The target is acyl carrier protein from Bacteroidota: MVDKDLFLAGFRDLFDETDPQEIQFETQYKDLEEWSSLTVLSLIVHFEDNYKVKLSPVNIQESSTVDDLYKLIV

The starting nanobody, numbered sequentially along its chain, is: EVQLVESGGGLVQAGGSLGLSCSASGLTSNYDTRGWYRQAPGKQREFVARISFLGRTKYADTVKGRFTISRDNAKNTVYLQMNSLKPEDTAVYYCSSLDTSNDYYWGQGTLVTVSS

The predicted pose of the binder on its target:
Amino acid sequence: MVDKDLFLAGFRDLFDETDPQEIQFETQYKDLEEWSSLTVLSLIVHFEDNYKVKLSPVNIQESSTVDDLYKLIV
Amino acid sequence: EVQLVESGGGLVQAGGSLGLSCSASGLTSNYDTRGWYRQAPGKQREFVARISFLGRTKYADTVKGRFTISRDNAKNTVYLQMNSLKPEDTAVYYCSSLDTSNDYYWGQGTLVTVSS
Repeated sequence: MVDKDLFLAGFRDLFDETDPQEIQFETQYKDLEEWSSLTVLSLIVHFEDNYKVKLSPVNIQESSTVDDLYKLIV
Repeated sequence: EVQLVESGGGLVQAGGSLGLSCSASGLTSNYDTRGWYRQAPGKQREFVARISFLGRTKYADTVKGRFTISRDNAKNTVYLQMNSLKPEDTAVYYCSSLDTSNDYYWGQGTLVTVSS
């Protein structure tokens, strides 16, 4: 089972320019200014490498918050 | 209670080097993002450097290439190595911790004075 706090720490690391304080479980991550095709690719790689979960376009489309993403790996 | 304690500040000549450290107590997790900020007289506190739980670093443009942040999780201590110091680096330096509950904790500050 993935520690929720560890998940958040890892998610924050996907962003180079975004202050980590802006990124919380309730944050609508697709509204972040840095959200882009590059960060989408980073997210997909991160999930596969760290959680062995293959994110699909539908998964990303249907999620809105960081917490929604976490729920995909439990 | 969470306590962050800076040390290593002092007076140094321009072009010199200085190492700061910040020990923490009361933190229950190594998942935090640790950082350094500074505040010069009459100015707003500004970001200097941060280091994530996983060791990923970011630096302000004004210090990039001169300052190095590192952490020792076994000692709950974060370090800032400052090289090629300039008078404009003169400030009170504060360490910080941002936990996953989004609470920022701050140290008391340590003064760094860079003389020309």

All structures and binding outcomes here are computed, and none has been tested in the laboratory.

The binder's Asn102, in CDR3, hydrogen-bonds to the target's Arg12 and Gln21 backbone and touches Gln21 and Gln24. Which binds more strongly, Asn102Leu or the starting sequence? The starting sequence is predicted to, and remains the parent sequence for further edits. The mutant cannot be placed reliably, perhaps because leucine's side chain cannot form those bonds.

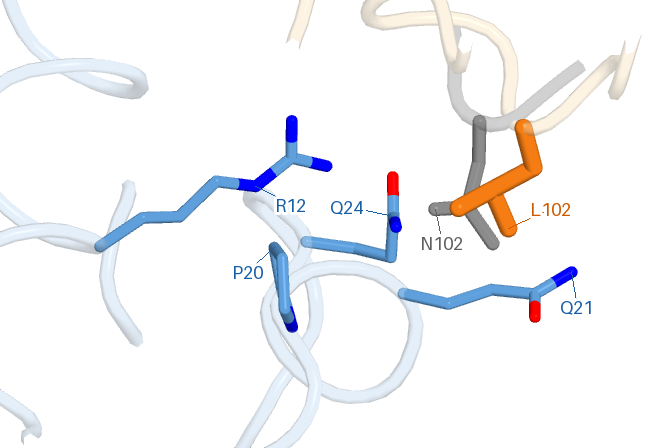
Asn102Leu, with the old side chain gray, the new one orange, and target Arg12, Pro20, Gln21 and Gln24 blue. Throughout, dashed lines are the polar contacts of just the one model drawn; the text follows the consensus of the predictions, so the two can differ.

In CDR2, Arg56 lies against target Asp13, hydrogen-bonds to its backbone and forms a salt bridge with Asp16. Does Arg56Lys cost any binding? No, predicted binding improves, and the edit is kept. Lysine preserves these contacts and also rests against Asp16, suggesting that a slimmer positive side chain fits this acidic patch better.

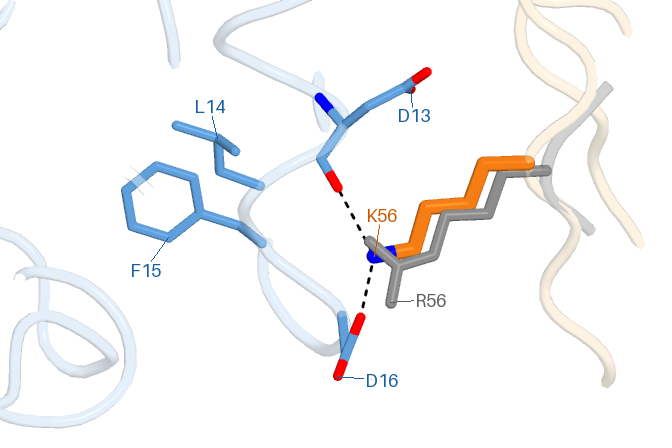
Arg56Lys beside target Asp13 and Asp16.

Tyr31, in CDR1, touches target Asp3, Asp5 and Leu6, while the binder's Asn102 bonds to target Arg12 and Gln21. Should Tyr31Arg with Asn102Asp strengthen or weaken binding? The pair is predicted to weaken it. No dependable complex emerges, although both new charges look complementary to nearby target residues, and neither edit can be blamed alone.

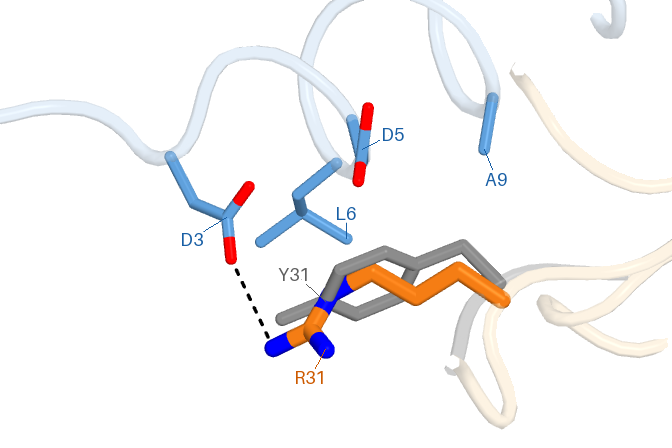
Tyr31Arg near target Asp3, Asp5 and Leu6.

Ser52, in CDR2, hydrogen-bonds to target Asp13. Is binding worse or better with Ser52Tyr? Worse, by prediction. The binder's placement becomes uncertain, possibly because tyrosine's long aromatic side chain is too much for this site.

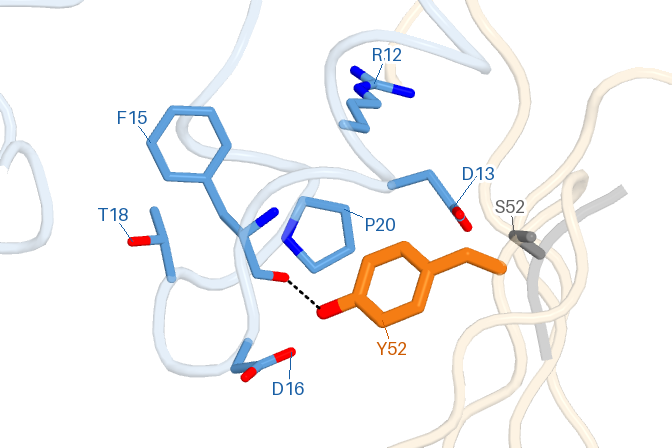
Ser52Tyr among target Arg12, Asp13, Phe15 and Pro20.

Tyr31Pro replaces the ring lying against target Asp3, Asp5 and Leu6. Which binds more strongly, this mutant or the parent sequence? They look equivalent in the model, and tyrosine stays. Proline touches target Asp5, Leu6 and Ala9, and the binder's Phe53 gains contact with Leu6, which may offset the loss of Asp3.

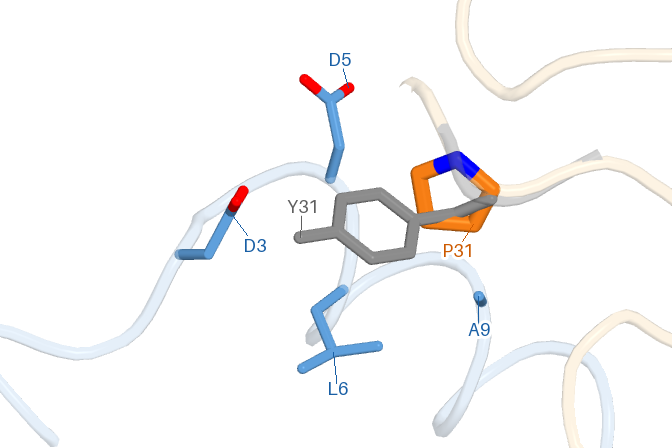
Tyr31Pro with target Asp3, Asp5, Leu6 and Ala9.

Tyr31 covers that same patch, while Asp99 in CDR3 only grazes target Arg12. Does Tyr31Phe with Asp99Arg cost any binding? Yes, predicted binding falls, and both are dropped. Phenylalanine keeps target Asp5 and Leu6 but loses Asp3, and the new arginine still only grazes Arg12. Repulsion between the arginines is plausible, but the edits' effects cannot be separated.

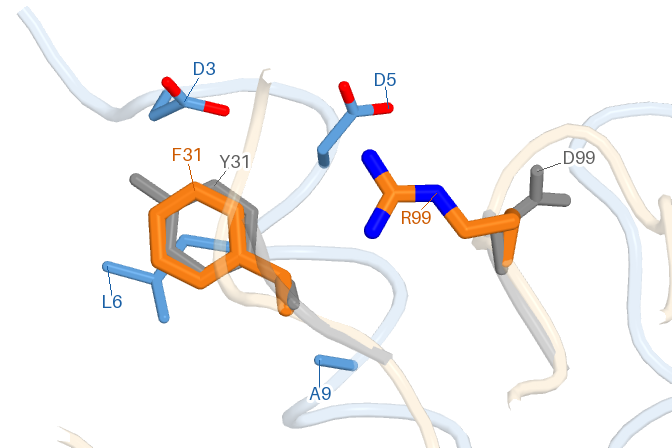
The Tyr31Phe, Asp99Arg mutant with target Asp3, Asp5 and Leu6.

Thr33, in CDR1, scarcely reaches target Pro20. Is Thr33Trp expected to strengthen or weaken binding? It is expected to weaken it, so threonine stays. Tryptophan does settle against Pro20, and the binder's Leu54 gains contact with target Asp13, so the contacts do not explain the loss.

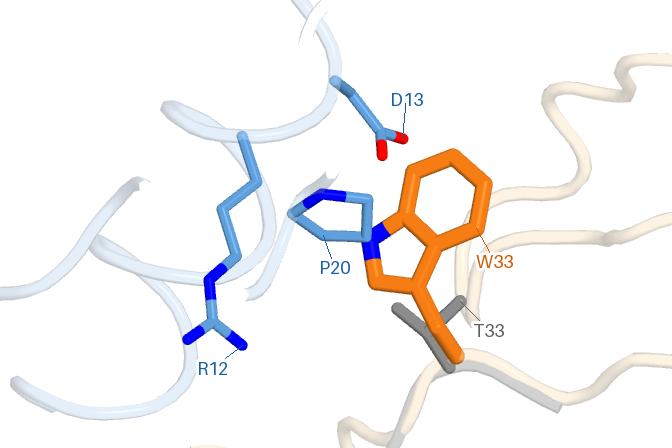
Thr33Trp near target Arg12, Asp13 and Pro20.

Arg50, in CDR2, rests against target Pro20. Is binding worse or better with Arg50Tyr? Far worse in the prediction, with no trustworthy arrangement of the complex. A rigid, neutral ring may be a poor substitute for a flexible positive side chain beside this acidic target loop.

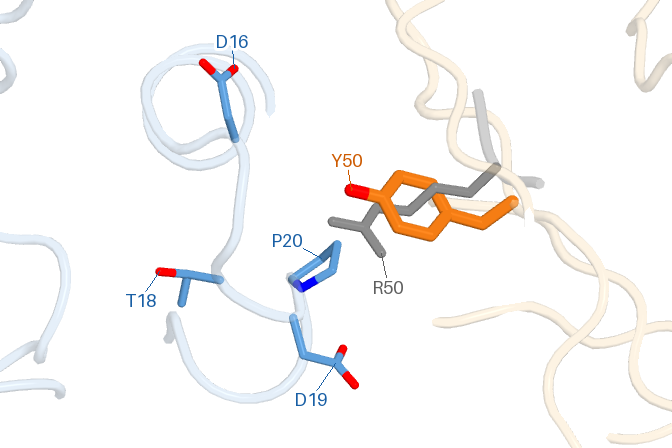
Arg50Tyr beside target Asp16, Thr18, Asp19 and Pro20.

Leu54, in CDR2, lightly brushes target Leu6, Ala9, Gly10 and Asp13. Which binds more strongly, Leu54Ile or the parent sequence? The prediction favors the parent sequence. Isoleucine presses against Asp13, binder Phe53 reaches target Leu6, and binder Asn102 bonds to target Gln24, but binder Tyr31 loses target Asp3. These mixed changes offer no clear explanation.

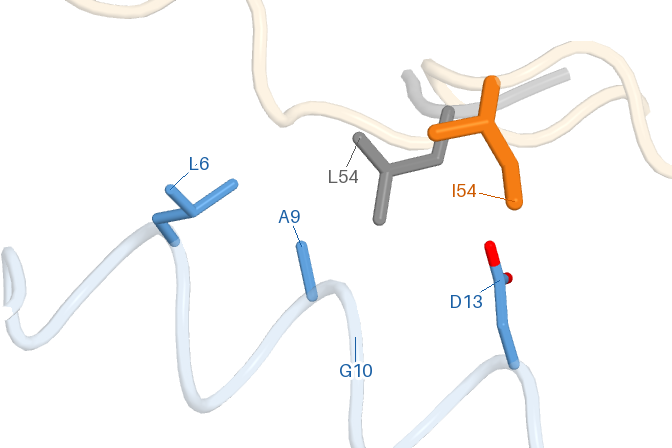
Leu54Ile with target Leu6, Ala9, Gly10 and Asp13.

The binder's Lys56 holds target Asp13 by a backbone hydrogen bond and Asp16 by a salt bridge. Does Lys56His cost any binding? Yes, modeled binding drops, and lysine stays. Histidine touches Asp13 and hydrogen-bonds to Asp16 but loses both earlier links, probably because it is shorter and mostly uncharged.

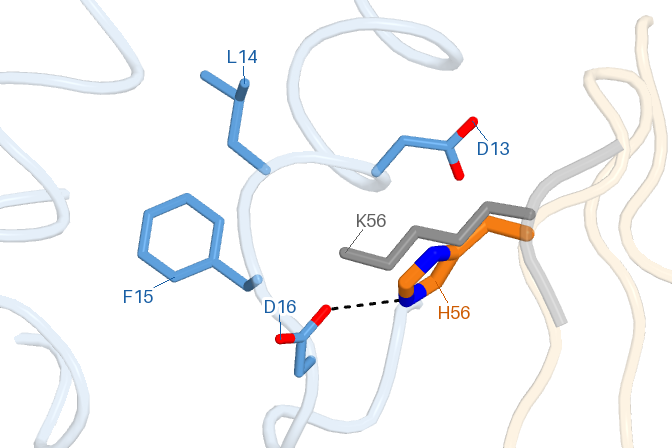
Lys56His beside target Asp13 and Asp16.

Ser52 bonds to target Asp13, while Thr100 in CDR3 bonds to target Asp5 and touches Leu8. Should Ser52Ala with Thr100Ile strengthen or weaken binding? The pair is predicted to weaken it and is discarded. Alanine hardly reaches Asp13, and isoleucine lies against target Asp5, Leu8 and Ala9. Losing the hydroxyl groups' hydrogen bonds may outweigh the added packing, though neither edit is isolated.

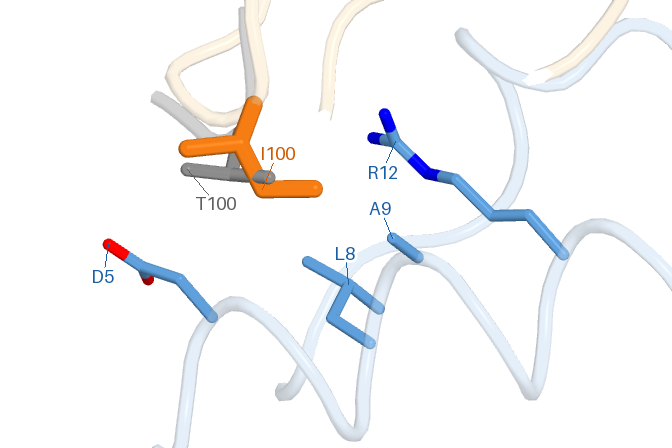
Thr100Ile near target Asp5, Leu8 and Ala9.

Ser52 still bonds to target Asp13, and Tyr104 in CDR3 leans on target Gln21. Is binding worse or better with Ser52His and Tyr104Gln? Better, as computed, and both join the parent sequence. Histidine hydrogen-bonds to the backbones of target Arg12 and Phe15 and touches Arg12, Asp13 and Pro20, while glutamine hydrogen-bonds to Gln21. Binder Arg50 gains a bond to the target's Asp16 backbone, and binder Lys56 loses its bond to the Asp13 backbone. A compact polar ring may fit position 52 where tyrosine does not, but the credit belongs to the pair.

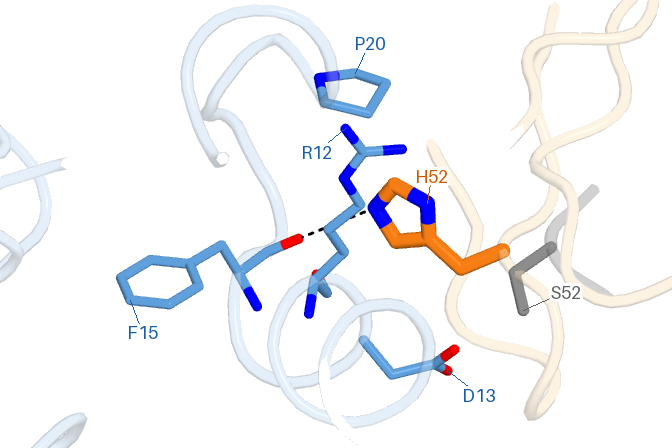
Ser52His among target Arg12, Asp13, Phe15 and Pro20.

Binder Leu54 now touches target Gly10 and Asp13, bonding to Asp13 through its own backbone. Leu98, in CDR3, covers target Pro20 and Gln21. Which binds more strongly, Leu54Val with Leu98Asn or the parent sequence? The parent sequence, by a wide predicted margin. The mutant finds no convincing placement, perhaps because packing is lost at either site or both.

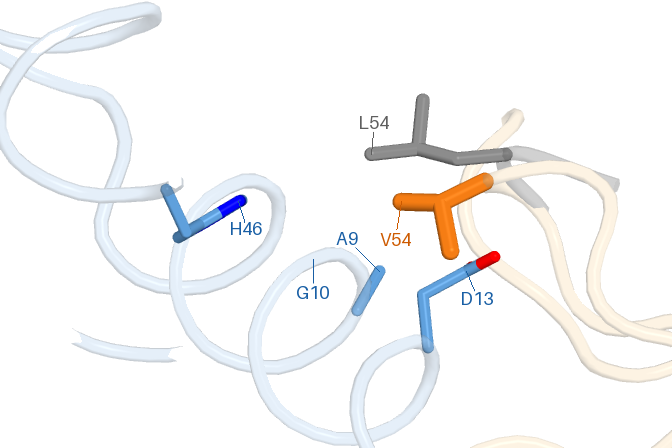
Leu54Val laid onto the earlier design's pose, with target Ala9, Gly10, Asp13 and His46.

Leu54Ser puts a small polar residue where leucine meets target Gly10 and Asp13. Does it cost any binding? Yes, according to the model, so leucine stays. Serine hydrogen-bonds to Asp13 but gives up the packing. Binder His52 also bonds to Asp13 while losing target Phe15 and Pro20, which suggests that leucine helps position the loop.

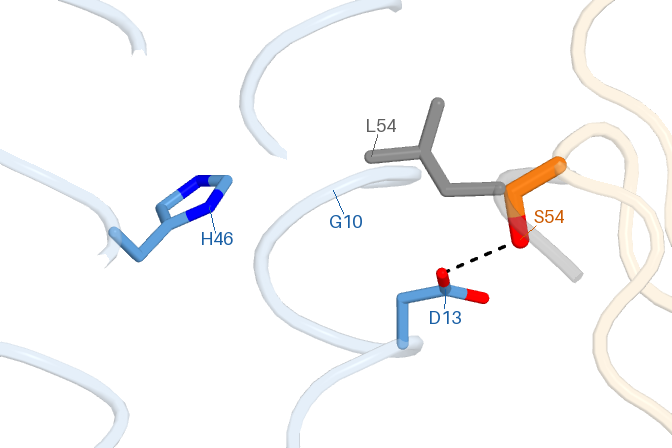
Leu54Ser near target Gly10, Asp13 and His46.

With leucine now seated against target Gly10 and Asp13, should Leu54Ile strengthen or weaken binding in this parent sequence? It is predicted to weaken it greatly, leaving no reliable complex. Isoleucine branches next to the backbone, which may disturb a loop lying so close to the target.

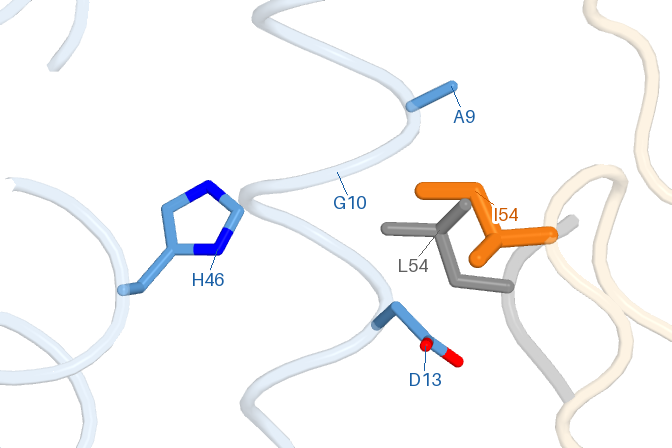
Leu54Ile beside target Ala9, Gly10, Asp13 and His46.

Ser29, in CDR1, has no consistent contact with the target. Is binding worse or better with Ser29Asn? Better in the prediction, and the edit is carried forward. Asparagine only skims target Asp5, too little to explain the gain.

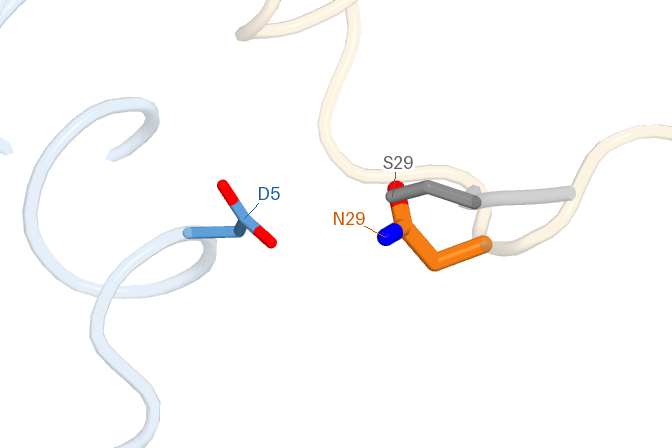
Ser29Asn with target Asp5.

Neighboring Asn30 in CDR1 also makes no lasting target contact. Which binds more strongly, Asn30Gly or the parent sequence? The mutant appears stronger in the model and is kept. Glycine makes no lasting contact either, so its backbone freedom may help indirectly by shaping the loop.

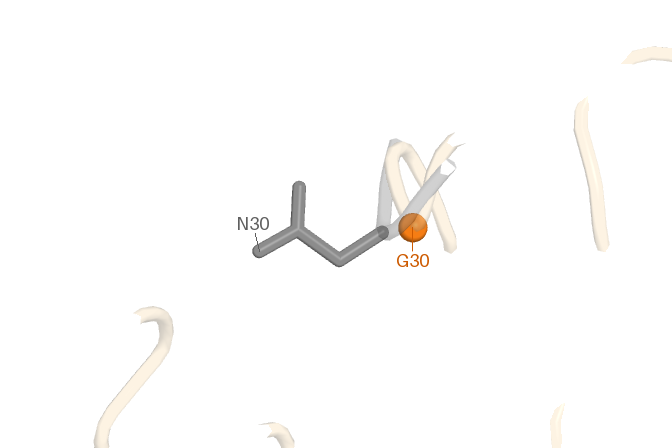
Asn30Gly, with no target residue close enough to draw.

The best design carries Ser29Asn, Asn30Gly, Ser52His, Arg56Lys and Tyr104Gln, and is predicted to bind far better than the start, with a confidently modeled interface: EVQLVESGGGLVQAGGSLGLSCSASGLTNGYDTRGWYRQAPGKQREFVARIHFLGKTKYADTVKGRFTISRDNAKNTVYLQMNSLKPEDTAVYYCSSLDTSNDQYWGQGTLVTVSS

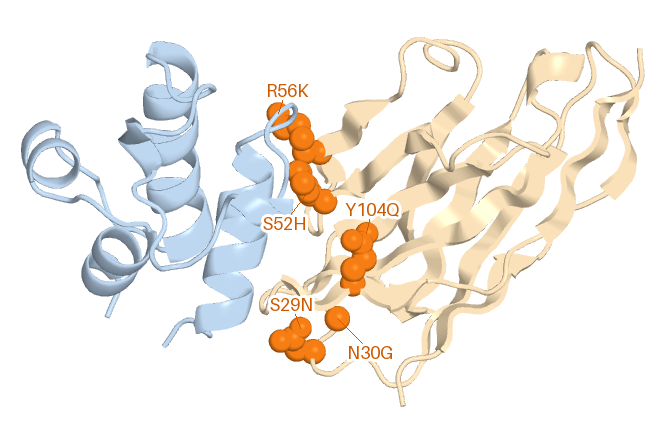
The final complex, with the target pale blue, the binder pale orange and the changed side chains as orange spheres.

The predictions favor a binder whose CDR2 backbone, from Phe53 to Lys56, hydrogen-bonds to target Asp13. Around it, they favor leucine at 54 and positive side chains toward the acidic target loop: Arg50 bonding to its backbone, lysine at 56 beside target Asp16, and Lys58 paired with target Glu17. Histidine at 52 also reaches the target backbone and is favored together with glutamine at 104.

In CDR3, the favored design keeps hydrophobic Leu98 against target Pro20 and Gln21, polar Thr100 at target Asp5, and Asn102 bonded to target Arg12 and Gln21. In CDR1, tyrosine or proline at 31 can cover target Asp5 and Leu6, while Asn29 and Gly30 help with little or no contact. The predictions disfavor tyrosine at 50 or 52, tryptophan at 33, histidine at 56, isoleucine or serine at 54, and leucine at 102.